Substitutions in a minibinder against a Nocardia DUF6881 protein

The target is a DUF6881 domain-containing protein from Nocardia otitidiscaviarum: MGSGGRGRSPEPGMRYRRTTIEDAKSTEATGIFVEFDARGIERRRVEHFRDGSMGFAGVGFSTGTTRTSRDPVEPVERTTRRLGVTSADISAEEFQVEWVIAVGEDLG

The starting binder is: SLAELLEKGAKFIIFFTKQYIKKLKKIKAGEASEDDIETLEEAGNQLVSGIEMLVKEIKEHLA

A model of the two together, with the target as the first chain:
């Protein structure tokens, strides 16, 4: 009797956000791209670092120190107040390009 | 540049193809968990969506 959630109908829209950190320390990401659902739960993430390297996480795969955040993504109206940090919504296509590049960069 | 995107795209495809094969081998050996089965499906989904993006970018370049 498993009348489980298979075939659950509502598919929450995914949203995508780019965060740029101008004064990132050498161990911090300088750019963060996230895919998240309507509840703010991250599903995929790409990080760019000052040395030109990248990290990715999500869908059961990850590299380096990059991990999806356990904290829900906050609404844009409650943006960070840190100077030199900007966030903007981006398209799914823009995120997908970054995701493919980050995964491909890690392989080689 | 488009050339750089295609290089990374090819490497992306290699990465997820290797993951797909790895999980498939575990399934054939009777050693796969439910998480392994879900990861196999997701590797396939990643391949389709990545290739679709690359095709779109190539078409846009040629237009």
């Amino acid at each position: 009797m498993g009348s489980g959630g298979r075939g659950r109908s509502p598919e929450p829209g995914m949203r995508y956000r780019r965060t740029t950190i101008e004064d990132a320390k050498s161990t911090e990401a300088t750019g963060i791209f996230v895919e998240f659902d309507a509840r703010g739960i991250e599903r995929r993430r790409v990080e760019h670092f000052r040395d030109g390297s990248m990290g990715f996480a999500g869908v059961g795969f990850s590299t380096g120190t990059t991990r999806t955040s356990r904290d829900p993504v906050e609404p844009v109206e409650r943006t960070t107040r840190r100077l030199g940090v900007t966030s903007a919504d981006i398209s799914a296509e823009e995120f997908q390009v970054e995701w493919v590049i980050a995964v491909g960069e890690d392989l080689g | 540049s488009l050339a750089e995107l295609l290089e990374k795209g090819a490497k992306f495809i290699i990465f997820f193809t290797k993951q797909y094969i790895k999980k498939l081998k575990k399934i054939k050996a009777g050693e796969a968990s439910e998480d392994d089965i879900e990861t196999l499906e997701e590797a396939g989904n990643q391949l389709v969506s990545g290739i679709e993006m690359l095709v779109k970018e190539i078409k846009e370049h040629l237009a």

Every structure and outcome here is a computed prediction, untested by experiment.

What does K8Y+Q19L do? On the binder's first helix, Lys8 touches the target's Ile101 and Gly104 and pairs with its Glu105, while Gln19 meets target Phe61. The mutant is predicted to be damaging. Both new residues keep those neighbours, but tyrosine cannot form the salt bridge, and binder Leu5 and Thr39 lose their packing. Either loss may contribute.

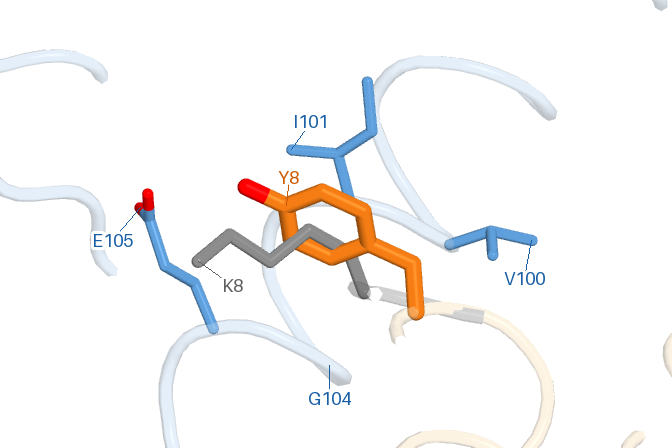
K8Y beside target Val100, Ile101, Gly104 and Glu105, with the old side chain gray, the new orange and target residues blue. In every panel, a dashed line is a polar contact in that particular model; the text follows the consensus of the predictions, so the two can differ.

How does L5M+F12L fare? Binder Leu5 rests on target Ile101, and Phe12 on target Trp99, Val100 and Val103. The pair is predicted to be severely damaging, with no reliable placement of the binder. Leucine may be too small for that hydrophobic patch, though Met5 could share the blame.

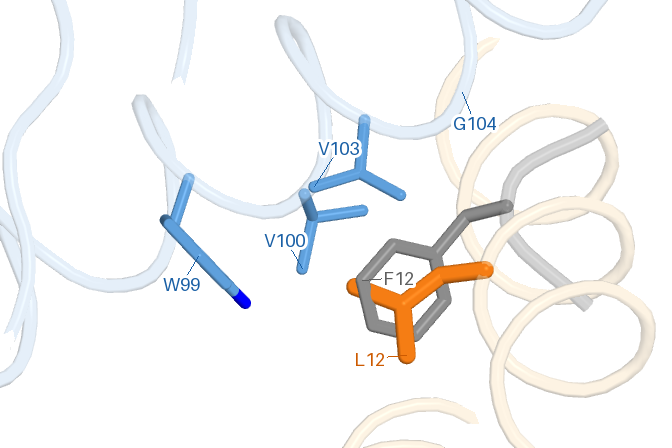
F12L near target Trp99, Val100 and Val103.

What about E4R+M53F? Binder Glu4 has no lasting contact, while Met53, on the second helix, lies against target Gln96, Val97 and Val100. This is predicted to be advantageous and becomes the working design. Phe53 covers the same residues, perhaps more snugly with its rigid ring. Arg4 only grazes target Ile101 and Glu105, but its charge may suit that acidic neighbourhood.

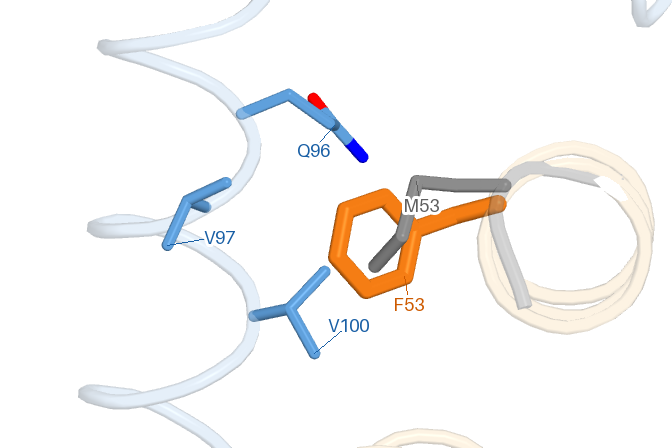
M53F, superimposed, with target Gln96, Val97 and Val100.

How does the working design take F15L+S49V? Its Phe15 sits among target Phe56, Phe61, Val103 and Leu107, and its Ser49 hydrogen-bonds to target Gln96. The prediction is severely damaging, and the binding position becomes uncertain. Leucine probably fills the aromatic cluster less well, and valine has no hydroxyl to offer.

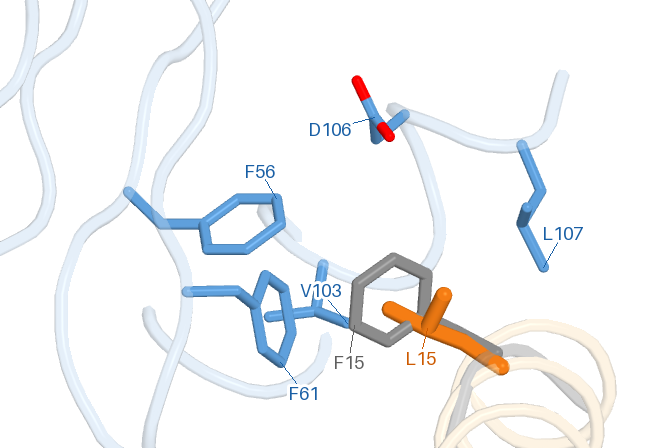
F15L among target Phe56, Phe61, Val103 and Leu107.

And F12R+F15L+Q19H? These binder residues span the target's hydrophobic face, from Trp99 and Val100 to Phe56 and Phe61. Together the substitutions are predicted to be severely damaging. No dependable complex emerges, plausibly because two rings are gone and a charge faces nonpolar surface.

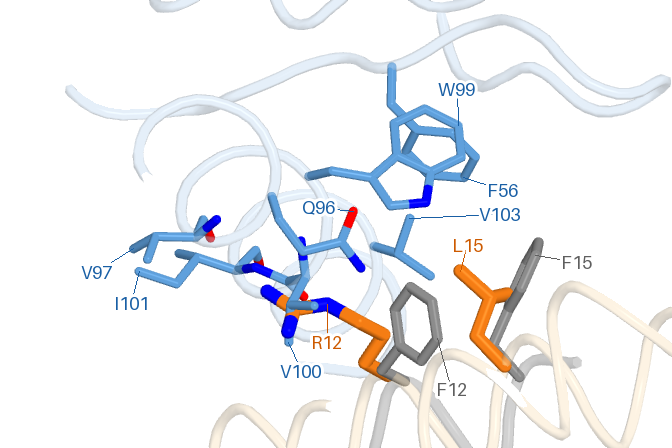
F12R and F15L, overlaid on the earlier pose, near target Phe56, Trp99, Val100 and Val103.

What follows from F16Y+E42Q? Binder Phe16 touches target Phe61 and Val103, while Glu42, on the second helix, pairs with target Arg43 and touches its Val59. Severe damage is predicted. Tyr16 hydrogen-bonds to target Trp99 but gives up the old packing, Gln42 disengages, and binder Gln19 and Thr39 leave target Phe61. The new bond apparently cannot repay these losses.

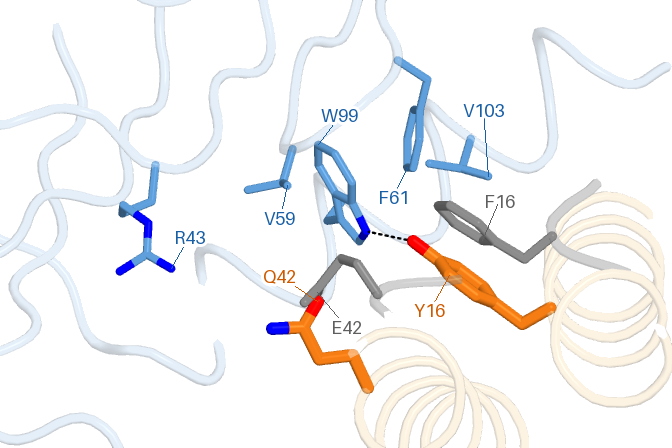
F16Y and E42Q with target Arg43, Val59, Phe61, Trp99 and Val103.

Where does K8L+F16L+E42D lead? Binder Lys8 and Glu42 pair with target Glu105 and Arg43, and Phe16 lies on target Phe61 and Val103. This mutant is predicted to be severely damaging and has no trustworthy pose. Losing a charge, a ring and some reach at once leaves the cause unresolved.

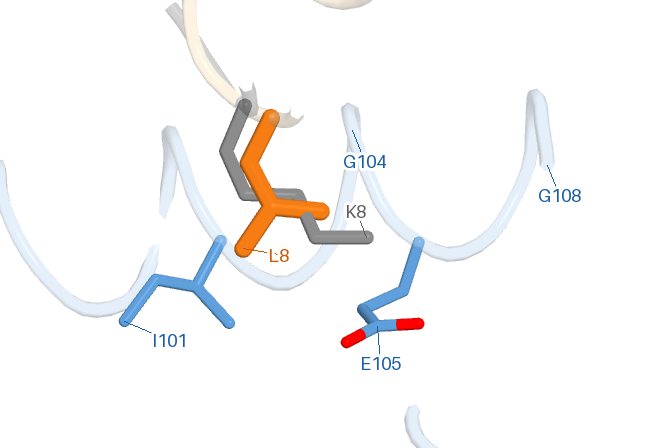
K8L near target Ile101, Gly104 and Glu105.

What if the pair is F16Y+E42K, at the binder residues facing target Phe61 and Arg43? It is predicted to be severely damaging. The binder shifts, Tyr16 again trades packing for a bond to target Trp99, and Lys42 finds no stable partner. Arg43 on the target may repel the lysine, while the hydroxyl may disturb a close hydrophobic fit.

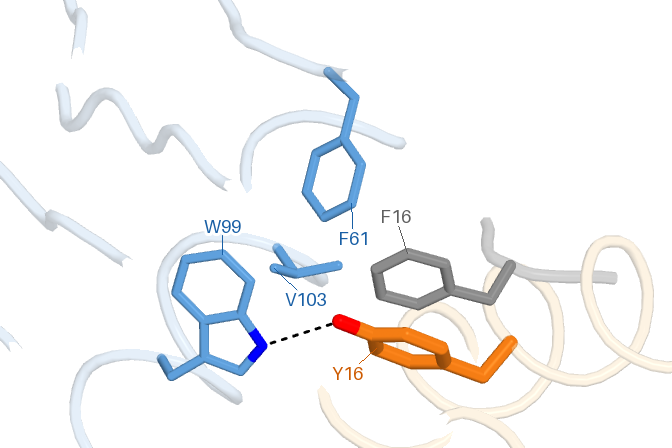
F16Y with target Phe61, Trp99 and Val103.

How about K8I+E42S, at the binder's salt bridges to target Glu105 and Arg43? The change is predicted to be damaging. Ile8 settles against target Val100, Ile101 and Gly104, and Ser42 still touches target Val59, but that packing seemingly fails to replace the charge pairs.

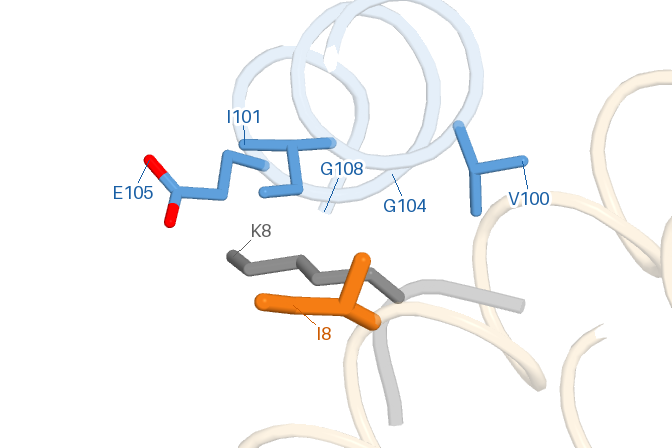
K8I beside target Val100, Ile101, Gly104 and Glu105.

What comes of V48I+S49E on the second helix? Binder Val48 brushes target Gly5, and Ser49 hydrogen-bonds to target Gln96. The mutant is predicted to be advantageous and is carried forward. Ile48 makes no consistent contact and Glu49 merely skims target Gln96, although binder Gln46 now packs against target Trp99. These contacts do not readily explain the gain.

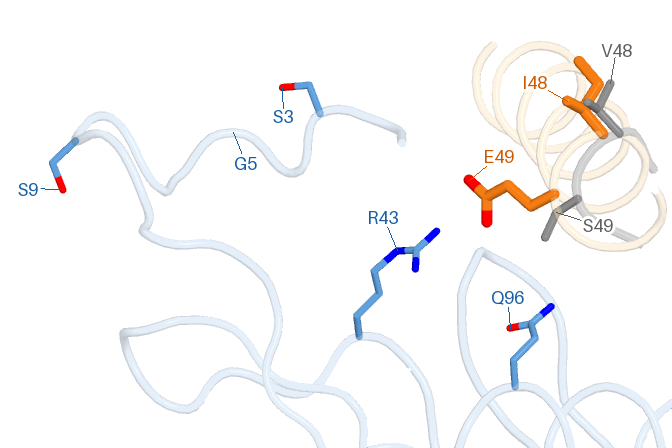
V48I and S49E near target Gly5, Arg43 and Gln96.

What happens with F12L+N45I+Q46M? Binder Phe12 covers target Trp99, Val100 and Val103, Asn45 is free, and Gln46 touches target Val59 and hydrogen-bonds to its Trp99. The result is predicted to be severely damaging. Ile45 scarcely reaches target Arg43, Leu12 loses the tryptophan, and Met46 touches it without the hydrogen bond. A weaker hold on that target ring is a likely cause.

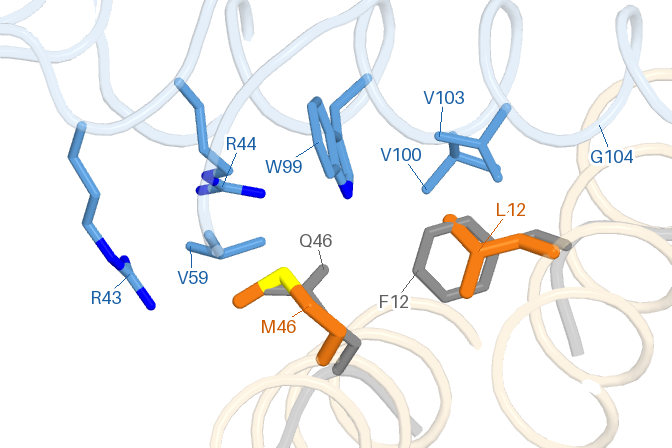
F12L and Q46M with target Arg44, Val59, Trp99, Val100 and Val103.

And K11R+Q46F+E57Q? Binder Lys11 lies along target Gly104 and Leu107 and bonds to the backbone of its Gly108, Gln46 bonds to target Trp99, and Glu57 sits near target Glu93. Severe damage is predicted. Gln57 gains a hydrogen bond to that glutamate, but Arg11 and Phe46 pack without their predecessors' bonds. Nonpolar bulk seems a poor replacement for the binder's glutamine at 46.

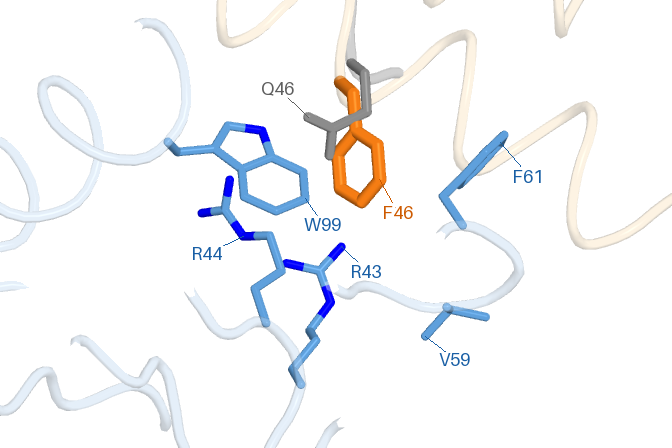
Q46F among target Arg44, Val59, Phe61 and Trp99.

What does K8A+A43Y bring? Binder Lys8 contacts target Ile101, Gly104 and Glu105, while Ala43 hardly reaches target Phe61. The pair is predicted to be tolerated, with no real gain, so the working design stays. Ala8 keeps only target Ile101, but Tyr43 packs against target Val59 and Phe61, possibly compensating. This salt bridge is evidently dispensable here.

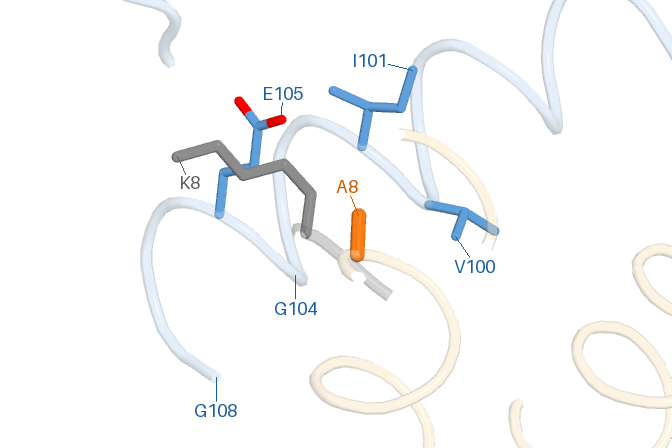
K8A near target Ile101, Gly104 and Glu105.

How does L5Q+E42P turn out? Binder Leu5 now just brushes target Val100 and Ile101, and Glu42 rests on target Val59. It is predicted to be severely damaging, leaving the complex poorly defined. Proline lacks a backbone amide hydrogen and may distort the second helix.

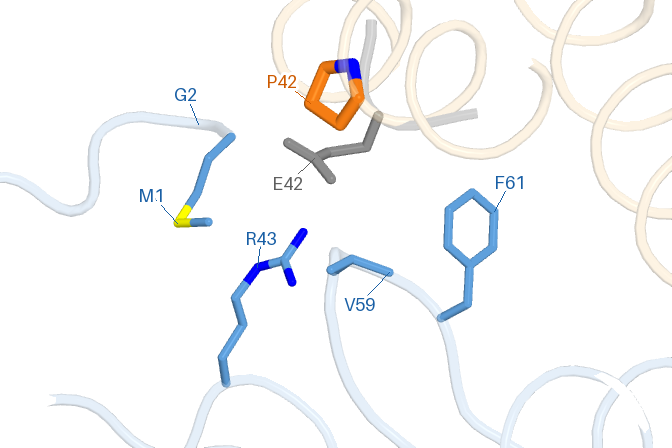
E42P, overlaid on the earlier pose, near target Arg43, Val59 and Phe61.

What of Q19K+V55I+E57K? Binder Gln19 touches target Phe61, Val55 has no regular partner, and Glu57 faces the like charge of target Glu93. This mutant is predicted to be advantageous and becomes the working design. Lys19 keeps the ring contact, Ile55 stays clear, and Lys57 forms a salt bridge with target Glu93. Turning repulsion into attraction is the likeliest reason, though it is not tested alone.

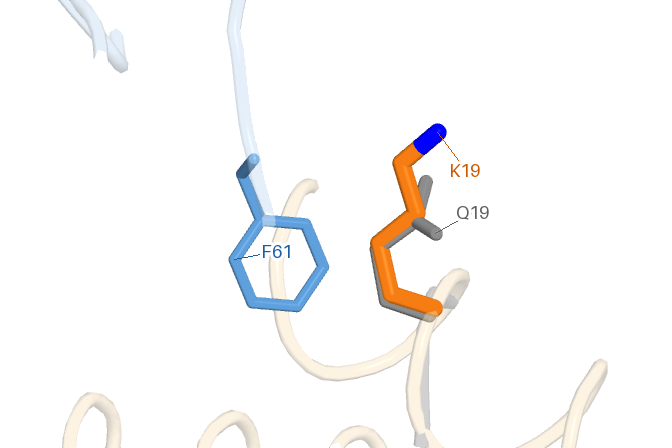
Q19K beside target Phe61.

What does E31T+A43V change? Binder Glu31 sits in a loop without steady target contact, and Ala43 grazes target Phe61. The substitutions are predicted to be tolerated but neutral, and are not kept. Thr31 remains free, and Val43 packs against target Phe61, a gain perhaps offset as binder Arg4 and Phe53 lose target Glu105 and Glu93, respectively.

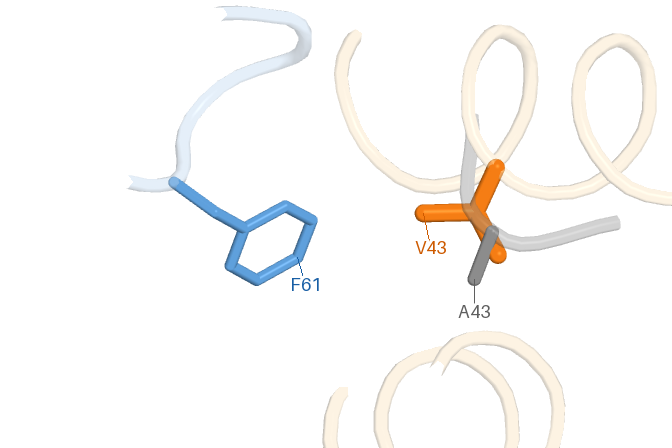
A43V beside target Phe61.

And R4S+E42D? Binder Arg4 now pairs with target Glu105, while Glu42 pairs with target Arg43 and touches its Val59 and Phe61. The mutant is predicted to be damaging. Ser4 loses contact and Asp42 retains only target Val59, suggesting that length matters as well as charge.

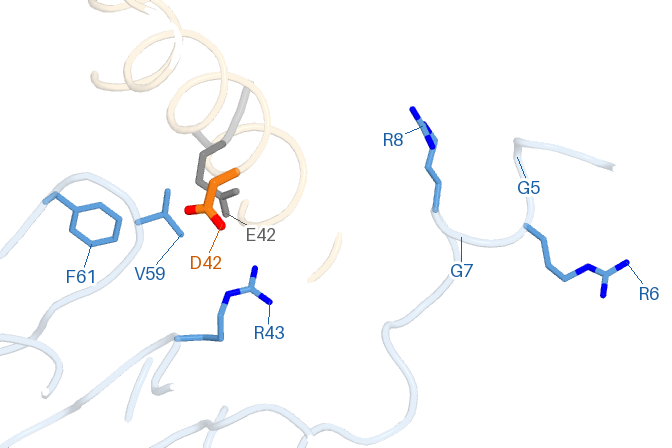
E42D with target Arg43, Val59 and Phe61.

The best design carries E4R+Q19K+V48I+S49E+M53F+V55I+E57K and is predicted to be far better than the start: SLARLLEKGAKFIIFFTKKYIKKLKKIKAGEASEDDIETLEEAGNQLIEGIEFLIKKIKEHLA

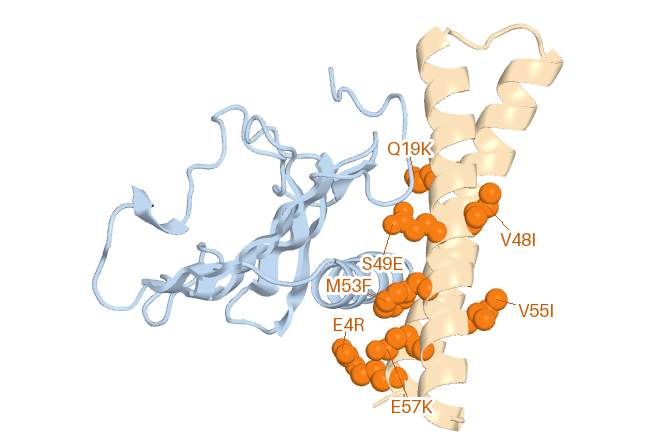
The final complex, with the target pale blue, the binder pale orange and substituted side chains as orange spheres.

So what does this target want? The predictions favor phenylalanine at binder positions 12, 15 and 16, covering target Phe56, Phe61, Trp99, Val100 and Val103, with another at 53 over target Val97 and Val100. They favor binder Gln46 for its hydrogen bond to target Trp99, and a full-length glutamate at 42 reaching target Arg43. Around this core they favor positive side chains: binder Arg4 and, less strictly, Lys8 toward target Glu105, and Lys56 and Lys57 toward target Glu93. Binder position 43 accepts larger residues.

The predictions argue against shrinking the three central rings, adding a hydroxyl at 16 or a charge at 12, making 46 nonpolar, or replacing the glutamate at 42. Since every mutant combines substitutions, each of these preferences remains an inference.